Interviewer: An arginine in a loop near the target's C-terminus draws both hydrogen bonds and a salt bridge from our starting antibody Fv. The target is a cytoplasmic protein from Paraburkholderia lacunae.

Its sequence is: MIEDRDLALEVSNRMLKINASIDDSIIFVQQHCSVEEIERFKMAMGEVMYKVFEEALIPIYKKHPDLVPKGQRVSGIND

The starting Fv is: VH: QVQLQQSGPGLVKPSQTLSLTCGISGDSKSSIDSAWNWLRQSPSRGLEWLGRTEYLNGWLNDYAVSMKSRITINPDTSRNQFSLQLNSVTPEDTAVYYCARNSSRGGFFFGYSHAVWGRGTLVTVSS VL: QSVLTQPPSASGTPGQRVTISCSGSSSIKGLLRVNWYQQVPGKPPKLLIYYAYLHASGVSDRFSGSKSGTSASLAISGLQSEDEADYYCEAFDRDLGASVFGGGTKLTVL

The two are predicted to dock like this:
């Protein structure tokens, strides 16, 4: 994905922050919205977060396996 | 380490209600970050997910479409357990029943996987 | 009707690499987040791989997952006799709003 390791590190951190912000929004919806709204939003945003992982993070980690967060094992990368 | 202890009768007559309980023990935090599932397994149908209960802004239950008319899952936080009731059983409901815990949050994203399982309870539906 | 299709059986000899496939119907599209479970006879399923790629805690590096389109694979390298078990894939079916399981693959270690 990204050849330069320092740039790859910065981009991966930005992607993790995006997913953290999406998760914060799920928590907000869980606290304030109807059961039906929570269910729909949570499932939809879960798909978005997974797509960030699969399309952005996985390619970065394939090129730079040392960037995988500590304590995580990803098949074919840092296993 | 979260552990799940299943209890309930192993024999149920047709047309009656199957009732099982899953006790939760160990050093788990609250149920706030977890979802609690019932599944079953039979030789003819394999593994089937039956339903889930999860605390969000209140308890949210999700049931398999094929089960919605007959199934109830009830959390009991005072006893740290959750139950399964399956109404109007037939011999087709004979299976090993499992309770299982999801982790509702992974390090990268939200999703469901069944990380902790009870030992299973064989329930036979027979006259 | 959503279906996850697995080969009913697979086999290998100790030390070999074995791959078990899991294919989804068109109703399990796009974001196939496949979980893999091992089941030894008489025991409950044990989570090996979740969300196609991630290792469950304590699972050997000999197990790995991969995904392409609506198909996912579990690979077992350095095959050992204790790997003889049933293996199940699981995915979320958006049309049913529920998790569905494959029919399972019986792995025999020769």
């Amino acid at each position: 994905m990204i050849e330069d390791r320092d740039l790859a590190l910065e981009v991966s951190n930005r992607m993790l922050k995006i997913n953290a912000s999406i998760d914060d929004s799920i928590i907000f919806v869980q606290q304030h919205c109807s059961v039906e709204e929570i269910e729909r939003f949570k499932m939809a945003m879960g798909e978005v977060m997974y797509k960030v992982f699969e399309e952005a993070l996985i390619p970065i980690y394939k090129k730079h396996p040392d960037l995988v967060p500590k304590g995580q094992r990803v098949s074919g990368i840092n296993d | 380490q979260v552990q799940l202890q299943q209890s309930g009768p192993g024999l149920v007559k047709p047309s009656q209600t199957l009732s099982l309980t899953c006790g939760i023990s160990g050093d788990s935090k609250s149920s706030i970050d977890s979802a609690w599932n019932w599944l079953r397994q039979s030789p003819s149908r394999g593994l089937e997910w039956l339903g889930r209960t999860e605390y969000l802004n209140g308890w949210l239950n999700d049931y398999a479409v094929s089960m919605k008319s007959r199934i109830t899952i009830n959390p009991d936080t005072s006893r740290n357990q959750f139950s399964l009731q399956l109404n109007s059983v037939t011999p087709e409901d004979t299976a090993v029943y499992y309770c299982a815990r999801n982790s509702s949050r992974g390090g990268f994203f939200f999703g469901y996987s069944h990380a902790v399982w009870g030992r299973g309870t064989l329930v036979t539906v027979s006259s | 009707q959503s279906v996850l299709t697995q080969p009913p059986s697979a086999s290998g000899t100790p030390g070999q690499r074995v791959t078990i496939s899991c294919s989804g119907s068109s109703s399990i599209k796009g974001l196939l987040r496949v979980n893999w479970y091992q089941q030894v006879p008489g025991k409950p399923p044990k989570l090996l791989i979740y969300y196609a790629y991630l290792h469950a805690s304590g699972v050997s590096d000999r197990f790995s997952g991969s995904k392409s389109g609506t198909s996912a694979s579990l690979a077992i390298s350095g095959l050992q006799s204790e790997d003889e078990a049933d293996y199940y894939c699981e995915a979320f079916d958006r049309d049913l709003g529920a998790s569905v399981f494959g029919g399972g693959t019986k792995l025999t270690v020769l």

Designer: Structures and outcomes alike come from computational prediction, with nothing measured in a lab. HC and LC mark the binder's heavy and light chains, each numbered sequentially, and residues without a chain label belong to the target.

Interviewer: The first step is HC F110->Y in CDR-H3, where phenylalanine rests against K42. Is it harmful or helpful?

Designer: Neither, apparently. The modelled tyrosine keeps K42 and reaches I26 to no clear benefit. The starting design remains our template, the best so far.

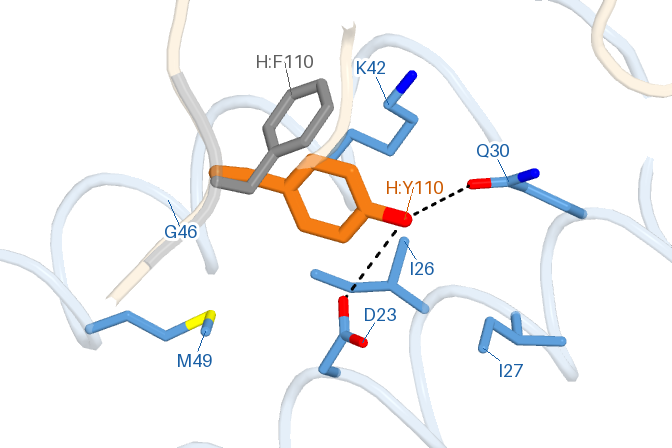
HC F110->Y near I26 and K42, with the old side chain gray, the new one orange and target residues blue. Here and below, any dashes link polar atoms that lie close in one sampled model; a bond that most other predictions lack is treated as absent in the text.

Interviewer: LC R94 in CDR-L3 forms a salt bridge with E47. Is LC R94->F predicted to strengthen or weaken binding?

Designer: Predicted binding stays about the same. The ring lies against M43 and E47, perhaps making up for the lost charge pair.

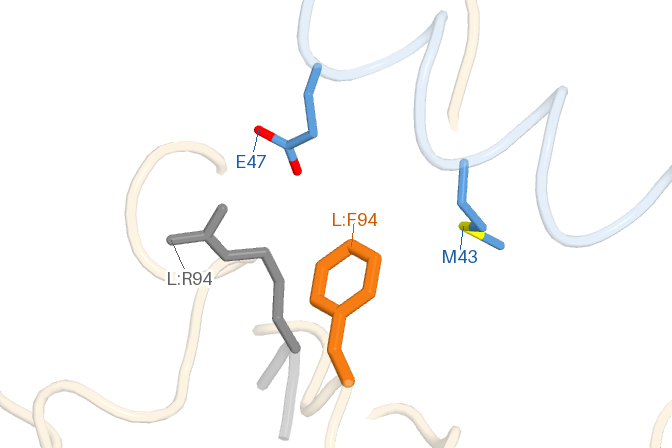
LC R94->F beside M43 and E47.

Interviewer: LC L32 in CDR-L1 only grazes Y50. Does LC L32->H compromise recognition?

Designer: No, predicted recognition is unaffected. Histidine hydrogen-bonds to E47 and meets Y50 through packing and a backbone hydrogen bond. However, LC Y53 loses its hydrogen bond to E54 and LC R94 its salt bridge, so the changes may cancel.

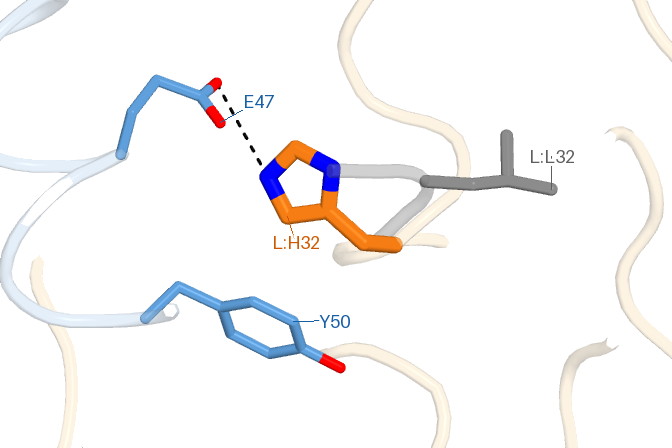
LC L32->H beside E47 and Y50.

Interviewer: Does LC L32->P, replacing that same leucine, leave binding intact?

Designer: Yes, essentially untouched in the prediction. Proline also packs against Y50 with a backbone hydrogen bond, and LC Y53 reaches I58. Closer contact with Y50 from here seems to earn little.

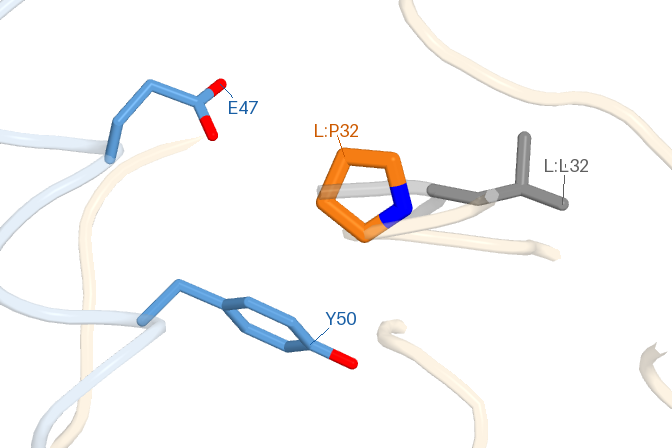
LC L32->P beside E47 and Y50.

Interviewer: HC Y112 in CDR-H3 brushes K42 and M43. Does HC Y112->Q help or harm?

Designer: Apparently neither. The modelled glutamine has no lasting target contact, suggesting the ring contributes little in this template.

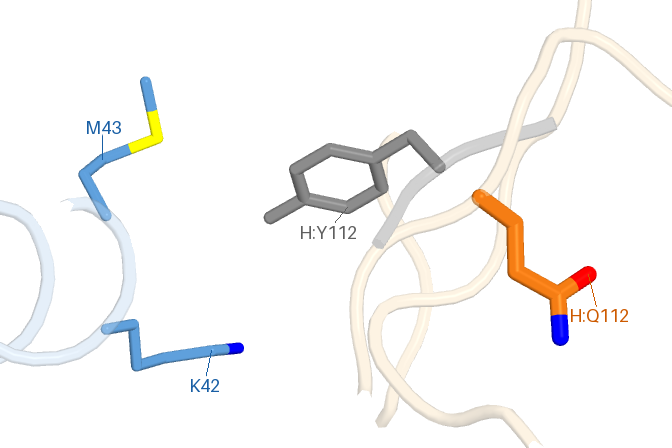
HC Y112->Q near K42 and M43.

Interviewer: HC F108 in CDR-H3 touches L16, F53, Y61, P69 and Q72, with a backbone hydrogen bond to N19. Should HC F108->G strengthen or weaken binding?

Designer: Neither; predicted binding holds about level. Glycine merely skims M49, and the contacts don't explain why losing so much packing is tolerated.

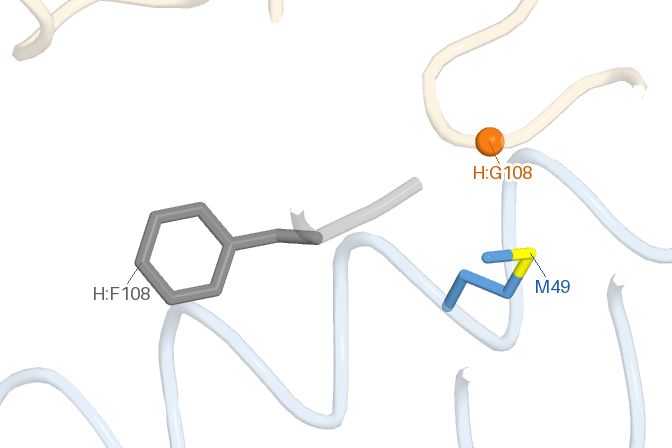
HC F108->G near M49, with the old binder overlaid on the new pose.

Interviewer: HC L60 in CDR-H2 sits against V35 and E39. Does HC L60->F compromise recognition?

Designer: No, computed recognition is much the same. Phenylalanine keeps both and adds E36, while HC N57 reaches I38. This acidic patch may offer little reward for a larger hydrophobic group.

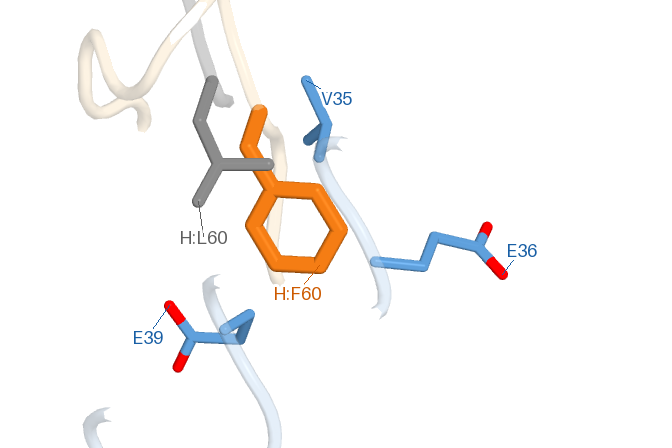
HC L60->F beside V35, E36 and E39.

Interviewer: LC L31 in CDR-L1 leans on K51. Is binding intact after LC L31->I?

Designer: Yes, it is expected to stay about level. Isoleucine finds no consistent partner, so the K51 contact looks dispensable.

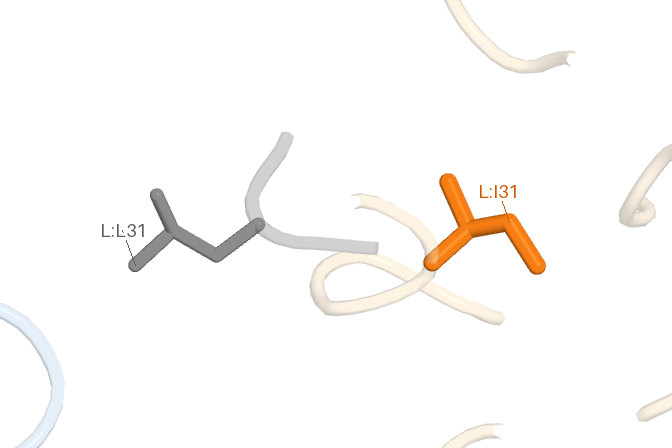
LC L31->I, with the old binder overlaid on the new pose and no target residue close enough to draw.

Interviewer: HC L60->S puts a small polar group where leucine meets V35 and E39. Harmful or helpful?

Designer: Neither, by the prediction. Serine hydrogen-bonds to E39, possibly an even trade for the packing.

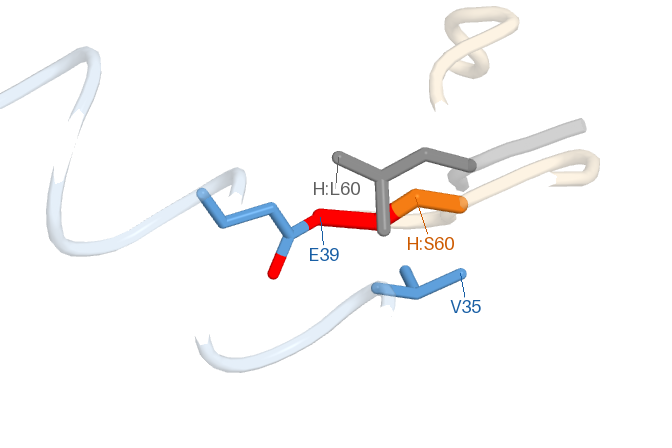
HC L60->S beside V35 and E39.

Interviewer: LC Y53 in CDR-L2 hydrogen-bonds to E54 and, through its backbone, to S75. Does LC Y53->I strengthen or weaken predicted binding?

Designer: It stays about the same. Isoleucine keeps the backbone bonds and nestles against F53, I58, V74 and S75, while LC Y50 gains a hydrogen bond to Q72. These gains plausibly offset the lost bond to E54.

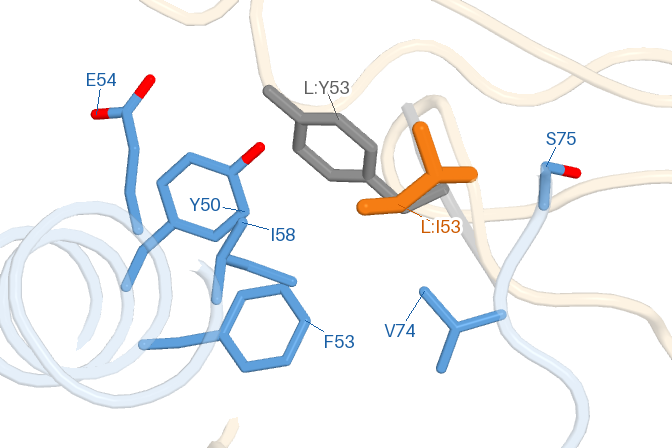
LC Y53->I among F53, E54, I58, V74 and S75.

Interviewer: LC F92 in CDR-L3 presses on M43. Does recognition suffer with LC F92->L?

Designer: No, modelled recognition is unaffected. Leucine still covers M43, though LC R33 slips off Y50. The methionine seems content with either hydrophobic partner.

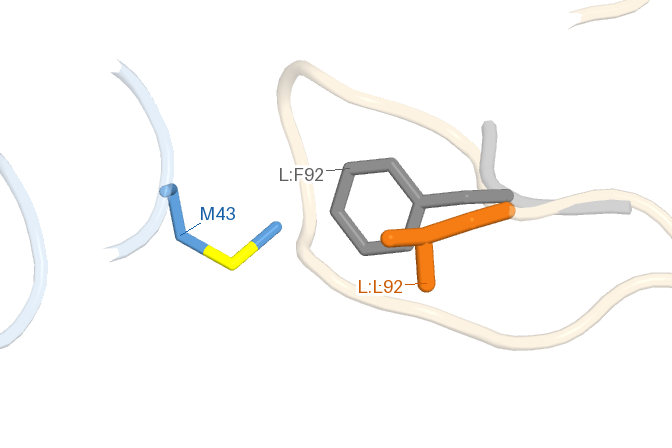
LC F92->L beside M43.

Interviewer: The template is still the starting design. Its LC H55, in CDR-L2, packs against and hydrogen-bonds to R73 and S75, and also pairs backbone to backbone with R73. Does LC H55->L leave binding intact?

Designer: Yes, and predicted binding improves greatly, making this the new template. Leucine gives up the side-chain hydrogen bonds but keeps the packing and the backbone pairing. Elsewhere, HC L56 gains E39, and HC F108 leaves L16, F53 and Y61 for N19 and A20.

Burying a polar group means stripping away its water, and histidine's bonds may not repay that cost. The heavy-chain rearrangement could also contribute.

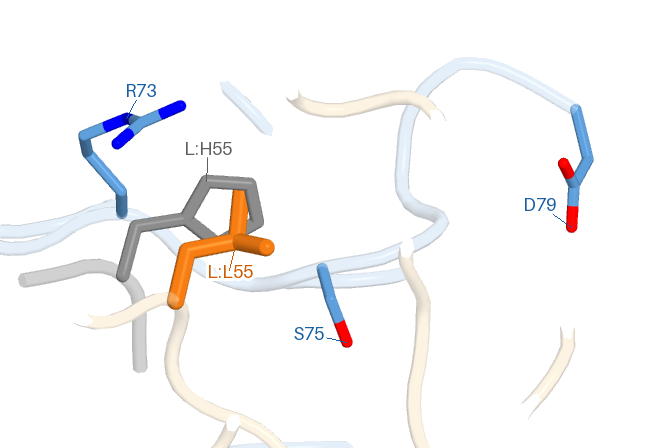
LC H55->L beside R73, S75 and D79.

Interviewer: Next door, LC A56 makes a backbone hydrogen bond to R73. Is LC A56->Q helpful or harmful?

Designer: Neither, apparently, against the new template. The modelled bond persists, probably because it needs no particular side chain. LC L31 gains E47 and Y50 without evident benefit.

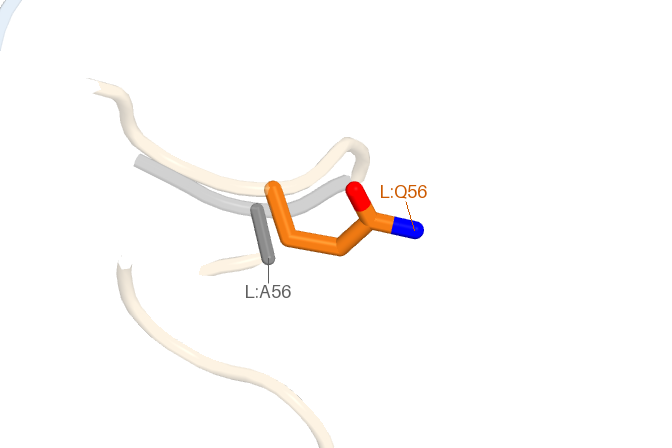
LC A56->Q, with no target residue close enough to draw.

Interviewer: LC R33 in CDR-L1 lies against Y50. Is LC R33->P predicted to strengthen or weaken binding?

Designer: To strengthen it, so the substitution joins LC H55->L in the template. Proline also lies against Y50, so the contacts alone don't explain the gain. Its ring restricts the backbone and may steady the loop.

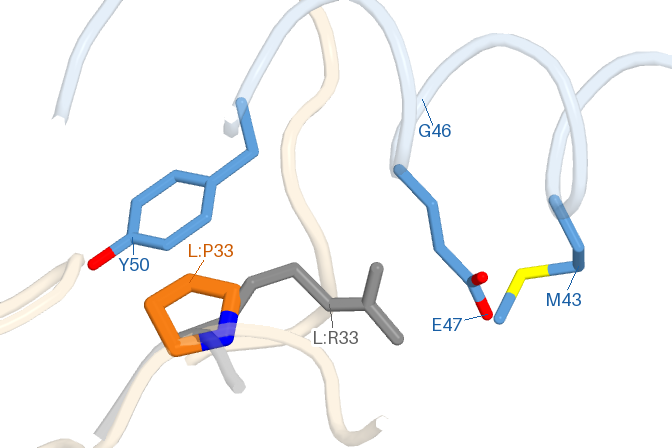
LC R33->P near M43, G46, E47 and Y50.

Interviewer: HC G107 in CDR-H3 has no stable contact with the target. Does HC G107->F compromise recognition?

Designer: Yes, predicted recognition is compromised, and the template keeps glycine. The ring only grazes N19, M49 and F53, while HC F110 gains G46 and HC F109 loses M43. The loop may need glycine's flexibility or small size to place its aromatic residues.

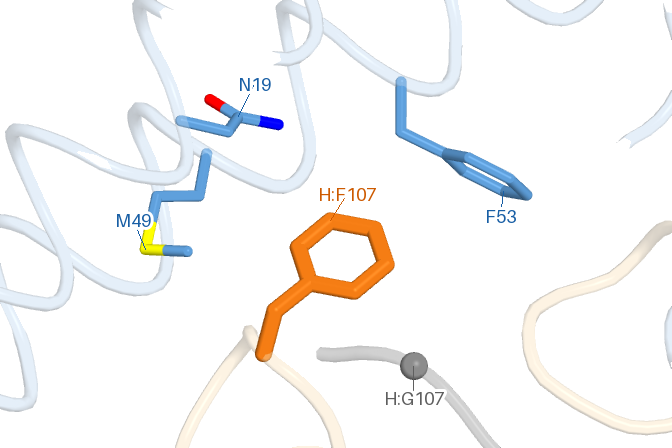
HC G107->F near N19, M49 and F53, with the old binder overlaid on the new pose.

Interviewer: In this template HC L60 touches just E39. Does HC L60->Y leave binding intact?

Designer: No, it impairs predicted binding, so leucine stays. Tyrosine touches V35 and E39, but HC F108 loses N19, A20 and D23. Since the starting design tolerates phenylalanine here, bulk alone is a poor explanation. The added hydroxyl, or a changed fit in this template, may matter.

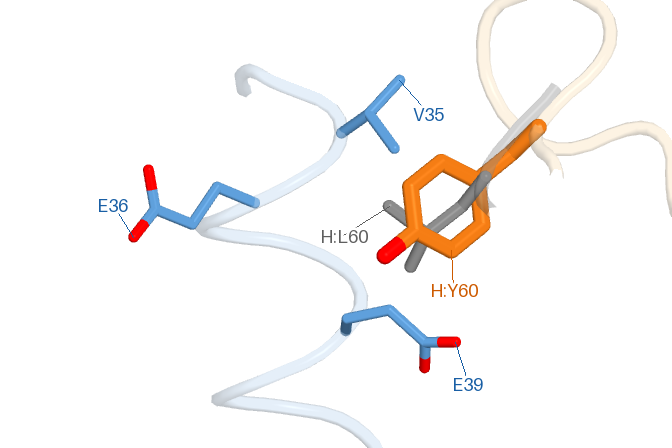
HC L60->Y beside V35, E36 and E39.

Interviewer: Which design comes out best overall?

Designer: The one carrying LC H55->L and LC R33->P. It is predicted to bind far better than the start, with a confidently modelled interface.

Its sequence is: VH: QVQLQQSGPGLVKPSQTLSLTCGISGDSKSSIDSAWNWLRQSPSRGLEWLGRTEYLNGWLNDYAVSMKSRITINPDTSRNQFSLQLNSVTPEDTAVYYCARNSSRGGFFFGYSHAVWGRGTLVTVSS VL: QSVLTQPPSASGTPGQRVTISCSGSSSIKGLLPVNWYQQVPGKPPKLLIYYAYLLASGVSDRFSGSKSGTSASLAISGLQSEDEADYYCEAFDRDLGASVFGGGTKLTVL

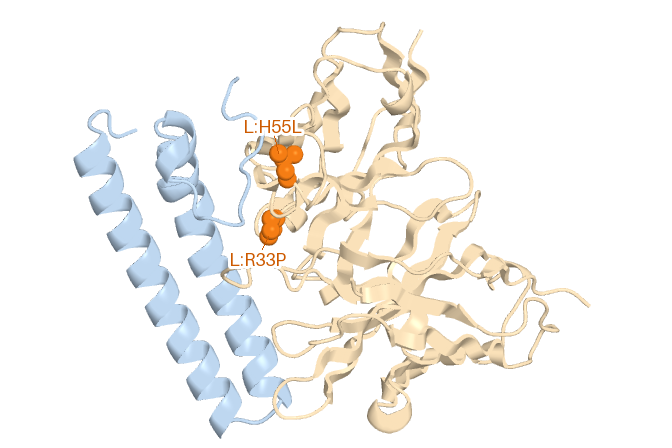
The final complex, with the target pale blue, the binder pale orange, and the side chains from LC H55->L and LC R33->P as orange spheres.

Interviewer: What does this target want from a binder?

Designer: The predictions favor backbone hydrogen bonds from LC Y53 and LC L55 to the loop bearing R73 and S75, with nonpolar leucine preferred to histidine at LC 55. Against Y50, they favor compact, rigid proline over arginine at LC 33.

Along the target's helices, the final model places aromatic side chains: HC F108 on N19, A20, D23 and M49, HC F109 on K42 and M43, and HC F110 on M49, Y50 and F53. Either phenylalanine or leucine at LC 92 can cover M43. Opposite charges pair HC E54 with K42, LC K67 with E54, LC R17 with D79 and LC R94 with E47. A contact need not be essential, though, since the starting design tolerates replacing HC F108 or LC R94.

The predictions argue against phenylalanine in place of HC G107 and tyrosine at HC 60. They also give little reason to chase extra contacts for their own sake, since both favored substitutions keep their existing partners and change the side chain that meets them.